Target, Darcynin 1 from Actinomycetes: MINEAAATETRFVVFVHLTALPSWLRLPHERRAAVRADELLTAFAAHPRIHTQWIDVESYSAASSDILIAHVTDLADWNLLFEKLRDTSFFSEPYFRVDQILVGIEDGYRAAETGAGAA

Starting antibody Fv: VH: EVQLVESGGGLVQPGGSLRLSCAASEILSPTTRLRWVRQAPGKGLEWVSDIKLFGRTRYADSVKGRFSISRDNSKNTMYLQMSDLRAEDTAVYYCARNSLNNVFVFGVWGQGTTVTVSS VL: DIQMTQSPASLSASVGDRVTISCQASQDVKLLLNWYQHKPGRAPKLLIFDASELETGVPSRFSGSGSGTHFTLTISSLQPEDIATYYCLQGRSKPLTFGGGTKVEIK

Co-folded model of the target and the binder:
């Protein structure tokens, strides 16, 4: 039997707007790579149902240097990942400031149009 | 400029209940981090409760099971429902939210509302 | 829980004096240490975040330093309006915990 709940599951997209701090910019490239691999990628790997992208936006934005995009179907899972991220050197040294977090619902306009699905 | 205003404090007998409100001058997004902090007479600041991203709540052990934090984004208001109040709950209660450009830093605070629990 | 210990508990100094307040964490909090100024009847005011970053609108006579388990707040030239209690707050480990405060008075 096909899981009907999975077919209608809400898909969230989380946008974490980030600014690289001088502490990060002063690191040697090999140290940045190590921090990324040892801490950031390890945290993401612990949450395989969350798909992430790290986007460099500095050339196109005065407000932020980077955006982390996360595709999430379980907000409790996202909260656990975010707690792990807070503990990494990225946010505890810190190397990055979290400027803003935006959350969207993929195709959310369709839920509003049907009324029953918006509840 | 974002402002927070607490209300609902007063004199209450032990075992009584109060509901504190924290009204925001600007729209509270679902990703705004909100918390209650209190200061008992002659004591320092103490964390009481917060709302994590997407509505998860946490409480200090001293108030767990007696206090309930909530938010109503349509009214730009956070609440603290306090039940089974005790003398040690006497304090000035502050609400706070994260800074506009830093999710992890609580830079916006209200002026406080006083709760007195006395026979 | 991470315990935060502030010293001194109180101090008196003259206008123009350099004032230093210490904050000690029971565990490594890296740079995640904030400083607040609190005056009776007023909202707490963020002064310094992430150990050394000055909040917008805070006078440059305030500065922060330190990392790991030991942090300081310095007022380079104490002014009458700086009479307040100062609190550190660690931001690394939940529950986030405040120091006990340092009351600053003018002689």
């Amino acid at each position: 039997m096909i899981n009907e709940a999975a077919a209608t599951e809400t898909r969230f997209v989380v946008f974490v707007h980030l600014t690289a701090l001088p502490s990060w910019l002063r690191l040697p490239h090999e140290r940045r790579a190590a921090v990324r691999a040892d801490e950031l990628l390890t945290a993401f790997a612990a949450h395989p149902r969350i798909h992430t992208q790290w986007i460099d936006v500095e050339s196109y934005s005065a407000a932020s240097s980077d955006i982390l995009i996360a595709h999430v179907t379980d907000l409790a899972d996202w909260n656990l990942l975010f707690e792990k991220l807070r503990d990494t050197s990225f946010f505890s040294e810190p190397y990055f400031r979290v400027d803003q977090i935006l959350v969207g619902i993929e195709d959310g306009y369709r839920a509003a149009e049907t009324g029953a699905g918006a509840a | 400029e974002v402002q927070l205003v607490e209300s609902g404090g007063g004199l209450v007998q032990p075992g009584g209940s109060l509901r504190l409100s924290c009204a925001a001058s600007e729209i509270l997004s679902p990703t705004t981090r909100l918390r209650w902090v209190r200061q008992a007479p002659g004591k320092g600041l103490e964390w009481v409760s917060d709302i994590k991203l997407f509505g998860r709540t946490r409480y200090a052990d001293s108030v767990k099971g007696r206090f309930s934090i909530s938010r109503d984004n349509s009214k730009n208001t956070m609440y603290l429902q306090m039940s089974d109040l005790r003398a040690e709950d006497t304090a000035v209660y502050y609400c706070a939210r994260n800074s506009l450009n830093n999710v992890f830093v609580f830079g916006v605070w209200g002026q406080g509302t006083t709760v007195t629990v006395s026979s | 829980d991470i315990q935060m210990t502030q010293s001194p508990a109180s101090l008196s100094a003259s206008v123009g004096d350099r004032v230093t307040i210490s904050c000690q964490a029971s565990q490594d909090v890296k740079l995640l240490l904030n400083w607040y100024q609190h005056k009776p009847g007023r909202a707490p005011k963020l002064l310094i975040f992430d150990a050394s970053e000055l909040e917008t609108g805070v006078p440059s006579r305030f500065s922060g330093s330190g990392s790991g388990t030991h942090f300081t707040l310095t007022i380079s030239s104490l002014q009458p309006e700086d009479i307040a209690t100062y609190y550190c707050l660690q931001g690394r480990s939940k529950p986030l915990t405040f120091g006990g405060g340092t009351k600053v008075e003018i002689k």

The site spans a helical stretch and a neighbouring strand of the target. The heavy chain (HC) covers a hydrophobic patch formed by L75, W78, F82, I101 and V103, and pairs with the strand backbone at V98. The light chain (LC) lies over S92, E93 and P94, with the charged E83 and R86 near both chains. Binder residues carry HC or LC and are numbered sequentially along each chain; unprefixed residues are the target's.

All structures and outcomes here are computed, and none is confirmed by experiment. Each variant is compared with the reference, the best design so far.

## Variant 1

HC P30I/R33S with LC K30R is a predicted gain for binding. In CDR-H1, HC S33 removes a positive charge near R86, plausibly easing repulsion, while HC I30 just grazes L75 and V103. In CDR-L1, LC R30 trades the lysine's salt bridge with E93 for a hydrogen bond to S92. Their contributions can't be separated, and all three carry forward.

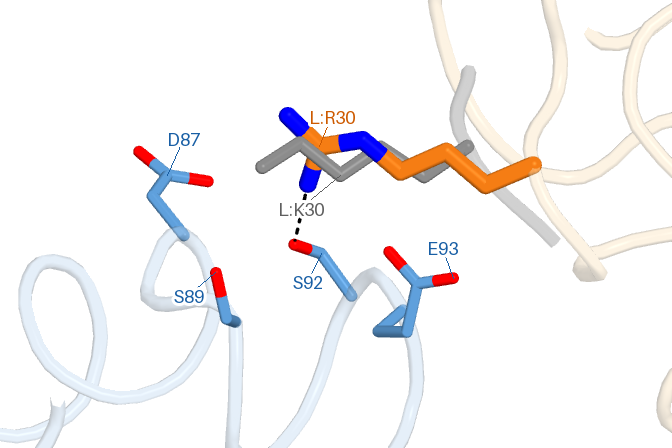
LC K30R beside D87, S92 and E93, with the old side chain gray, the new one orange and target residues blue. Each close-up shows one of several predicted models, with close polar atoms joined by dashes; only those that persist from model to model count as bonds in the text.

## Variant 2

Our read on HC F54L with LC D50Y: probably a loss in predicted affinity. In CDR-H2, HC F54 lies against W78, N79, F82 and I101, whereas leucine reaches only L75. LC Y50, in CDR-L2, keeps P94 and adds L21, which apparently fails to compensate for poorer coverage of the patch.

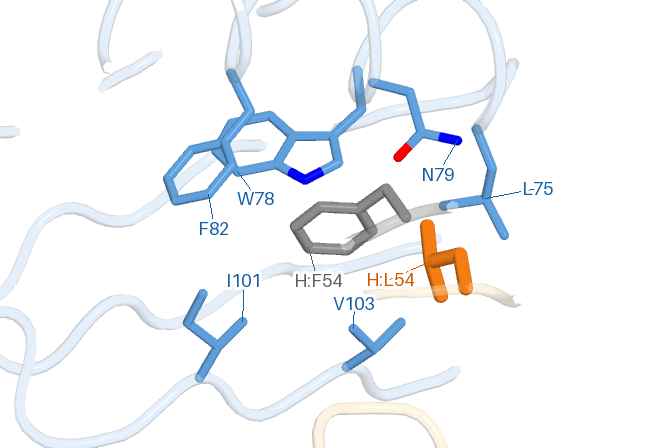
HC F54L among L75, W78, F82 and I101.

## Variant 3

For HC T31I/L53V/N102D with LC L31R, we'd expect binding to be much weaker than the reference's. The variant can't be placed reliably, so its contacts are unknown. In the reference, HC T31 touches I101, HC L53 meets F82, HC N102 pairs with the D99 backbone, and LC L31 covers E93 and P94. An aspartate beside D99 may be repelled.

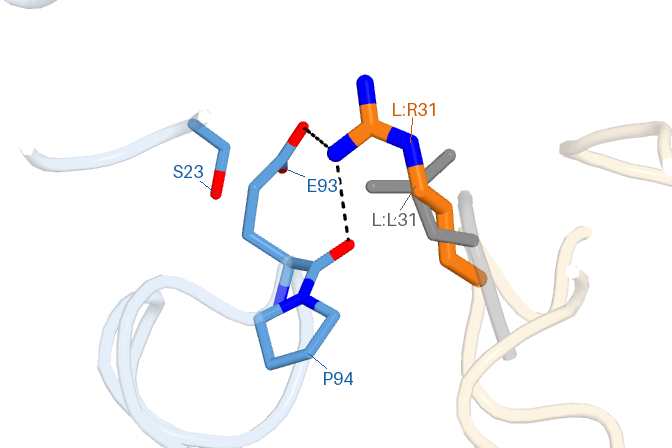
LC L31R near S23, E93 and P94.

## Variant 4

HC I30V/L53M/N101Y with LC L32H makes predicted binding weaker. HC V30 settles against V103 and HC M53 extends from F82 to W78 and I101, while HC Y101 stays peripheral. However, HC F54 shifts from F82 and I101 toward L75 and V103. LC H32 loses the leucine's contact with P94, and LC L31 its backbone bond to E93. The light-chain losses may outweigh the added packing.

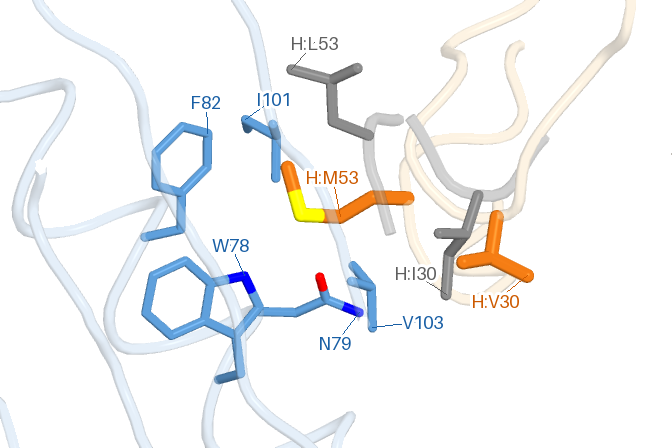
HC I30V/L53M near W78, F82, I101 and V103, with the old binder overlaid on the new pose.

## Variant 5

After HC R56H with LC L32F, the computed affinity for the target is far lower, and no dependable complex emerges. Mostly neutral histidine would poorly replace the salt bridge from HC R56 to E83. Phenylalanine may also be too bulky where LC L32 fits against S92 and P94.

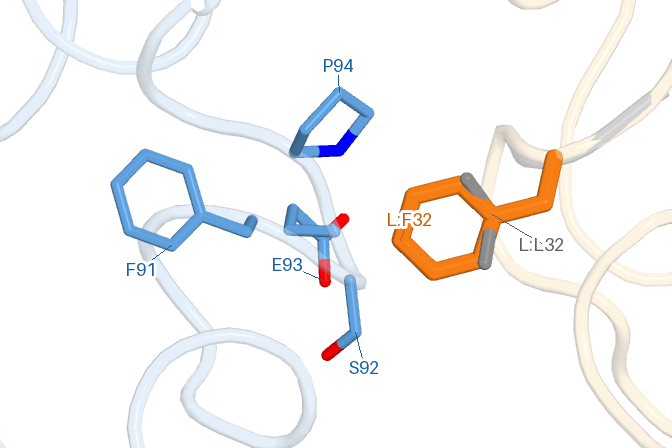
LC L32F overlaid on the reference pose, beside F91, S92 and P94.

## Variant 6

HC L53T/L100F with LC R30G/L31Y is a predicted loss for binding. HC T53 only brushes F82, where leucine packs, and HC F100 remains marginal. LC G30 gives up S92 and E93, while LC Y31 still touches E93 but loses its backbone bond and P94. Thinner contact from both chains is a likely cause.

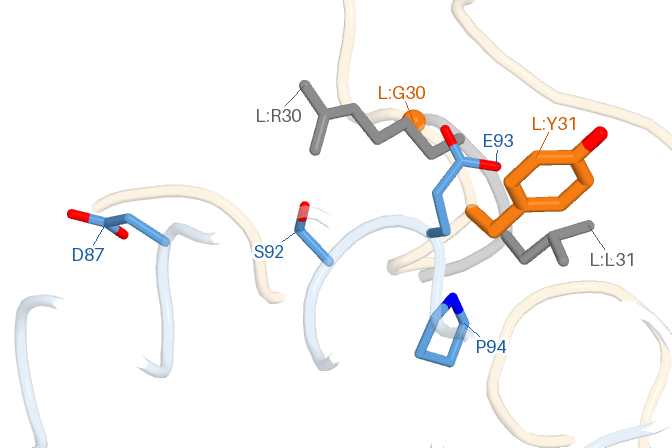
LC R30G/L31Y beside D87, S92, E93 and P94.

## Variant 7

Our read on HC F54V/R56E with LC R30I/L32I: probably a large loss in predicted affinity. The binding geometry is unresolved. Judging from the reference, HC V54 would underfill the hydrophobic patch, HC E56 would face the like-charged E83, and the LC I30 side chain could not hydrogen-bond to S92.

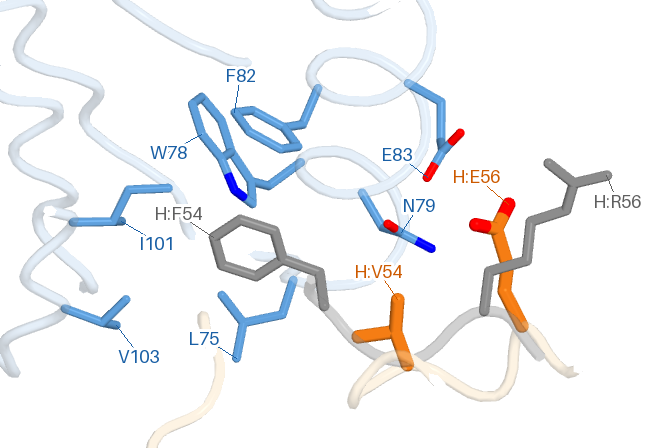
HC F54V/R56E overlaid on the reference pose, near W78, F82 and E83.

## Variant 8

For HC N101T with LC L31Y/D50G, we'd expect much weaker binding than the reference's. No trustworthy pose is available. HC N101 only skims the strand in the reference, but LC L31 and LC D50 both rest on P94, so replacing them together may loosen the fit around that proline.

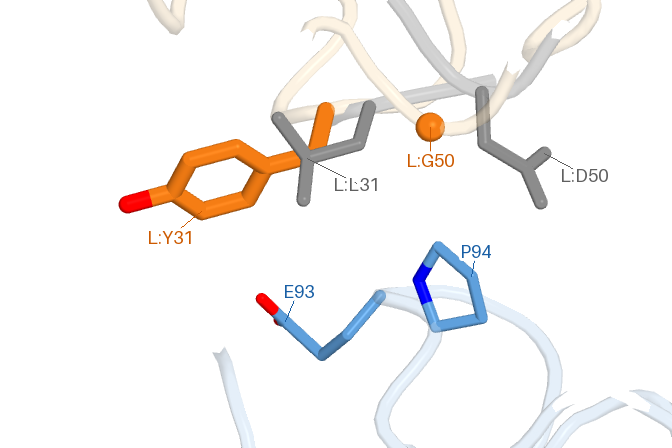
LC L31Y/D50G beside E93 and P94.

## Variant 9

HC T31I/N101L makes modelled binding far weaker and leaves the pose uncertain. Both substitutions put hydrophobic side chains in place of polar ones along the target strand. HC T31 sits against I101, where isoleucine would add bulk and remove a hydroxyl, though either change could be responsible.

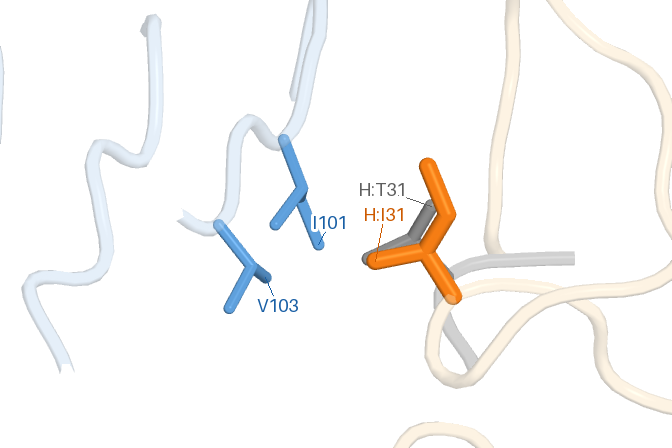
HC T31I beside I101 and V103.

## Variant 10

After HC G55D/L100P with LC L31K/G91T, the predicted affinity is higher. In CDR-L3, LC T91 hydrogen-bonds to R86 through both backbone and side chain, where glycine has no stable contact. LC K31 leaves P94 and moves its backbone bond from E93 to S92, staying against the acidic E93.

Neither HC D55 nor HC P100 holds the target, though they may alter loop shape. HC T31 gains L102, V103 and a bond to the I101 backbone, while HC L53 and HC F54 leave F82. The new polar bonds plausibly help, and all four substitutions carry forward.

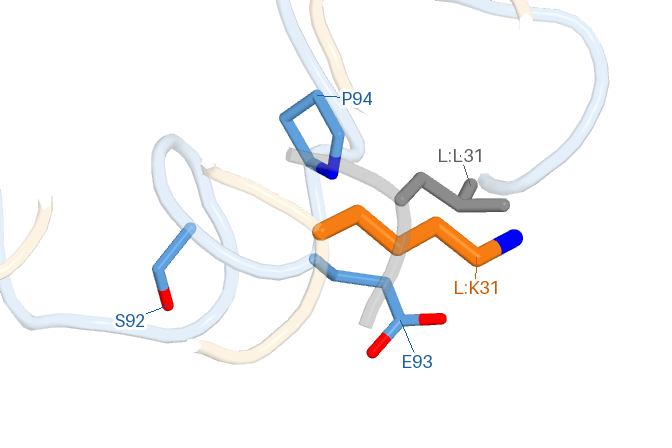
LC L31K beside S92, E93 and P94.

## Variant 11

LC R30K/K31L is a large predicted loss for binding. Both positions return to their starting residues. LC K30 holds S92 much as arginine does, while LC L31 regains P94 but loses the backbone bond to S92. Across the interface, HC N102 loses its pairing with D99, and heavy-chain contacts with V14 and L102 disappear. This pair may therefore help seat the whole Fv.

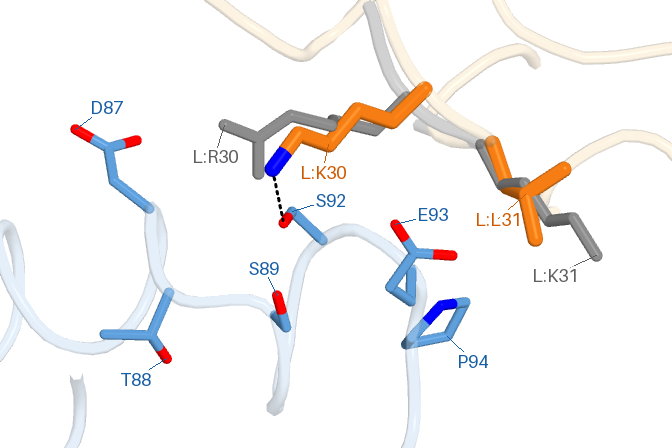
LC R30K/K31L near D87, S92, E93 and P94.

## Variant 12

Our read on HC F54Y with LC L32S: probably a steep drop in predicted affinity, with no reliable placement. HC F54 now nestles among V14, L75, W78 and V103, where a hydroxyl could be costly to bury. Serine would also remove much of the surface that LC L32 presents to R86 and S92.

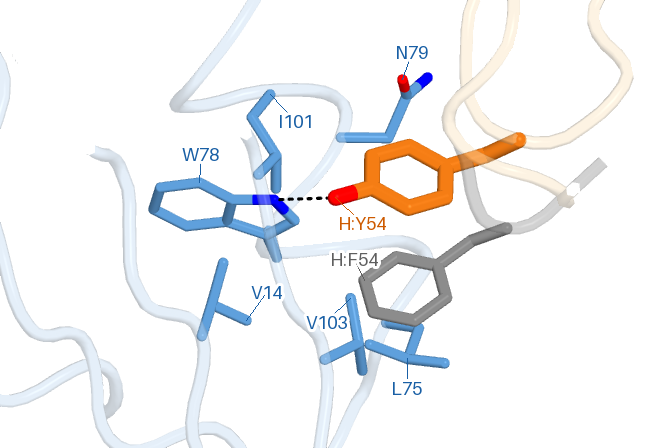
HC F54Y among V14, L75, W78 and V103.

## Variant 13

For HC T31R/N101H/N102T with LC R30S, we'd expect binding far weaker than the reference's. The new contacts can't be read with confidence. Arginine may crowd the spot where HC T31 bonds to the I101 backbone, and the other changes could disturb HC N102 at R97 and D99, or LC R30 at S92.

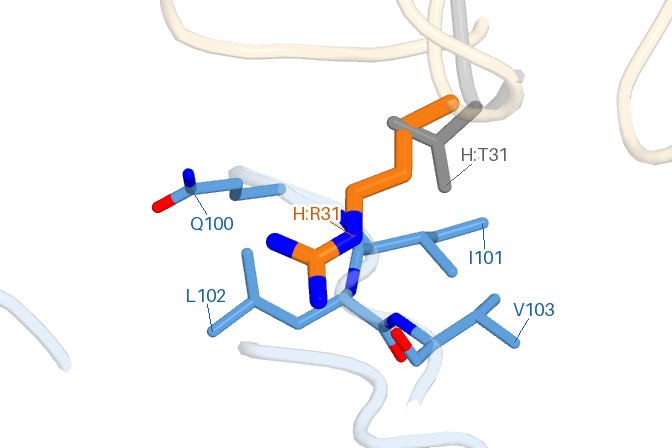
HC T31R overlaid on the reference pose, along Q100 to V103.

## Variant 14

HC S99L with LC K94H makes predicted binding stronger. Neither position, in CDR-H3 and CDR-L3 respectively, has a lasting target contact before or after. Elsewhere, HC R58 gains a salt bridge to E83, while HC R56 loses packing there and HC N102 loses its backbone bond to D99. The contacts don't clearly explain the gain. Both substitutions carry forward.

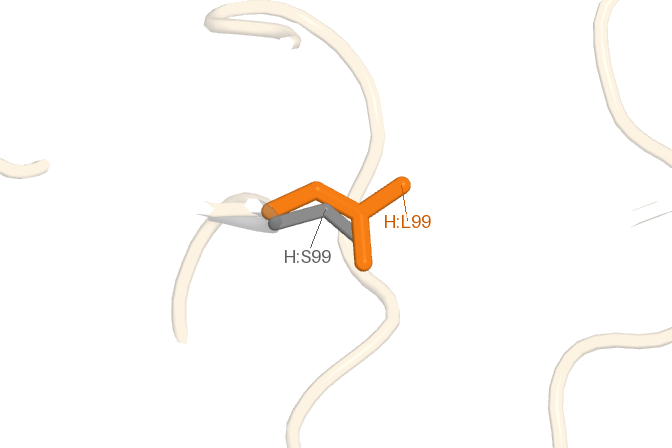
HC S99L, with no target residue close enough to draw.

## Variant 15

After HC F54I with LC R30T/K31M, the computed affinity is much lower. HC I54 keeps L75 but loses V14, W78 and V103. LC T30 still bonds to S92 but no longer reaches the D87 backbone, and LC M31 loses its backbone bond to S92. Reduced packing and lost hydrogen bonds probably both matter.

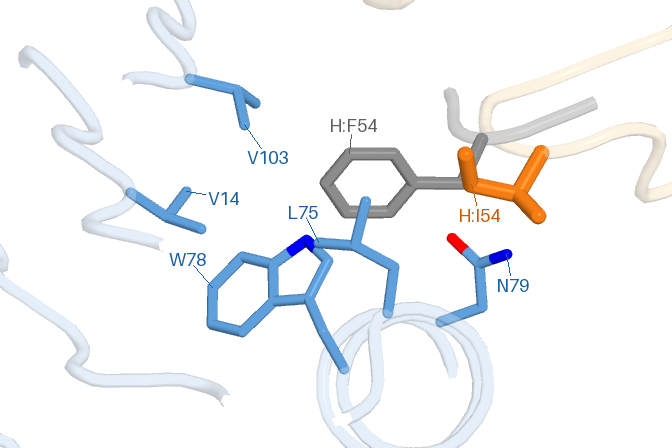
HC F54I among V14, L75, W78 and V103.

## Variant 16

HC T31Y/N102Y is a large predicted loss for binding, and the complex is poorly defined. HC T31 and HC N102 lie against the strand at I101 and R97, so bulky rings there may prevent a close approach.

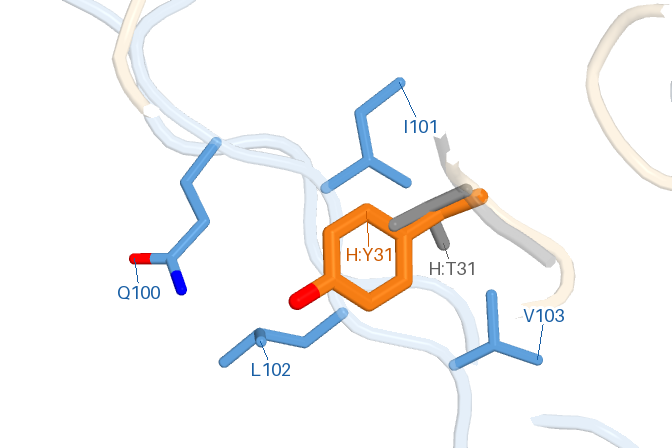
HC T31Y along Q100 to V103.

## Overall best

Variant 14 is the best design and is predicted to bind far more strongly than the start, with moderate confidence in its modelled interface. It carries HC P30I/R33S/G55D/S99L/L100P and LC K30R/L31K/G91T/K94H.

Final sequence: VH: EVQLVESGGGLVQPGGSLRLSCAASEILSITTSLRWVRQAPGKGLEWVSDIKLFDRTRYADSVKGRFSISRDNSKNTMYLQMSDLRAEDTAVYYCARNLPNNVFVFGVWGQGTTVTVSS VL: DIQMTQSPASLSASVGDRVTISCQASQDVRKLLNWYQHKPGRAPKLLIFDASELETGVPSRFSGSGSGTHFTLTISSLQPEDIATYYCLQTRSHPLTFGGGTKVEIK

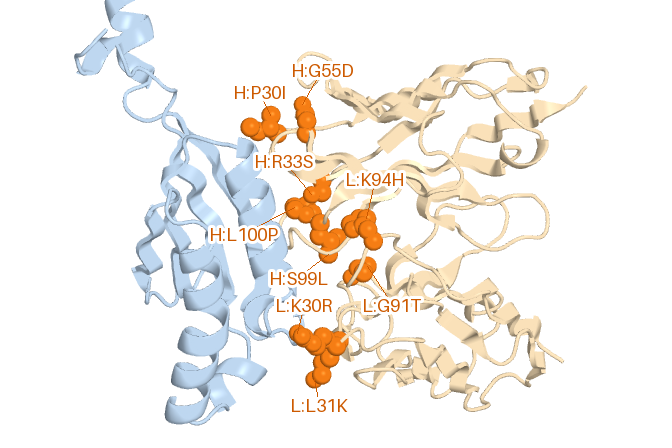
The final complex, with the target pale blue, the binder pale orange and side chains that differ from the start as orange spheres.

## What the target wants

The predictions favor a hydrophobic core: HC F54 against V14, L75, W78 and V103, HC F104 against F82, R86, F91 and V98, and HC V103 paired with the V98 backbone. The latter two binder positions are never varied, so their roles rest on contacts alone. Beside the strand, the small, polar HC T31 suits the I101 backbone.

Around that core, they favor basic residues at the acidic rim: HC R56 and HC R58 at E83, LC R92 at D87, and LC R30 and LC K31 around D87, S92 and E93. R86 appears to suit a neutral hydrogen-bonding partner such as LC T91, with LC L32 packed alongside.

The predictions argue against enlarging HC T31, replacing HC F54 or LC L32, and removing the positive charge at HC R56 or LC R30. Every variant combines substitutions, so these single-position preferences remain inferences.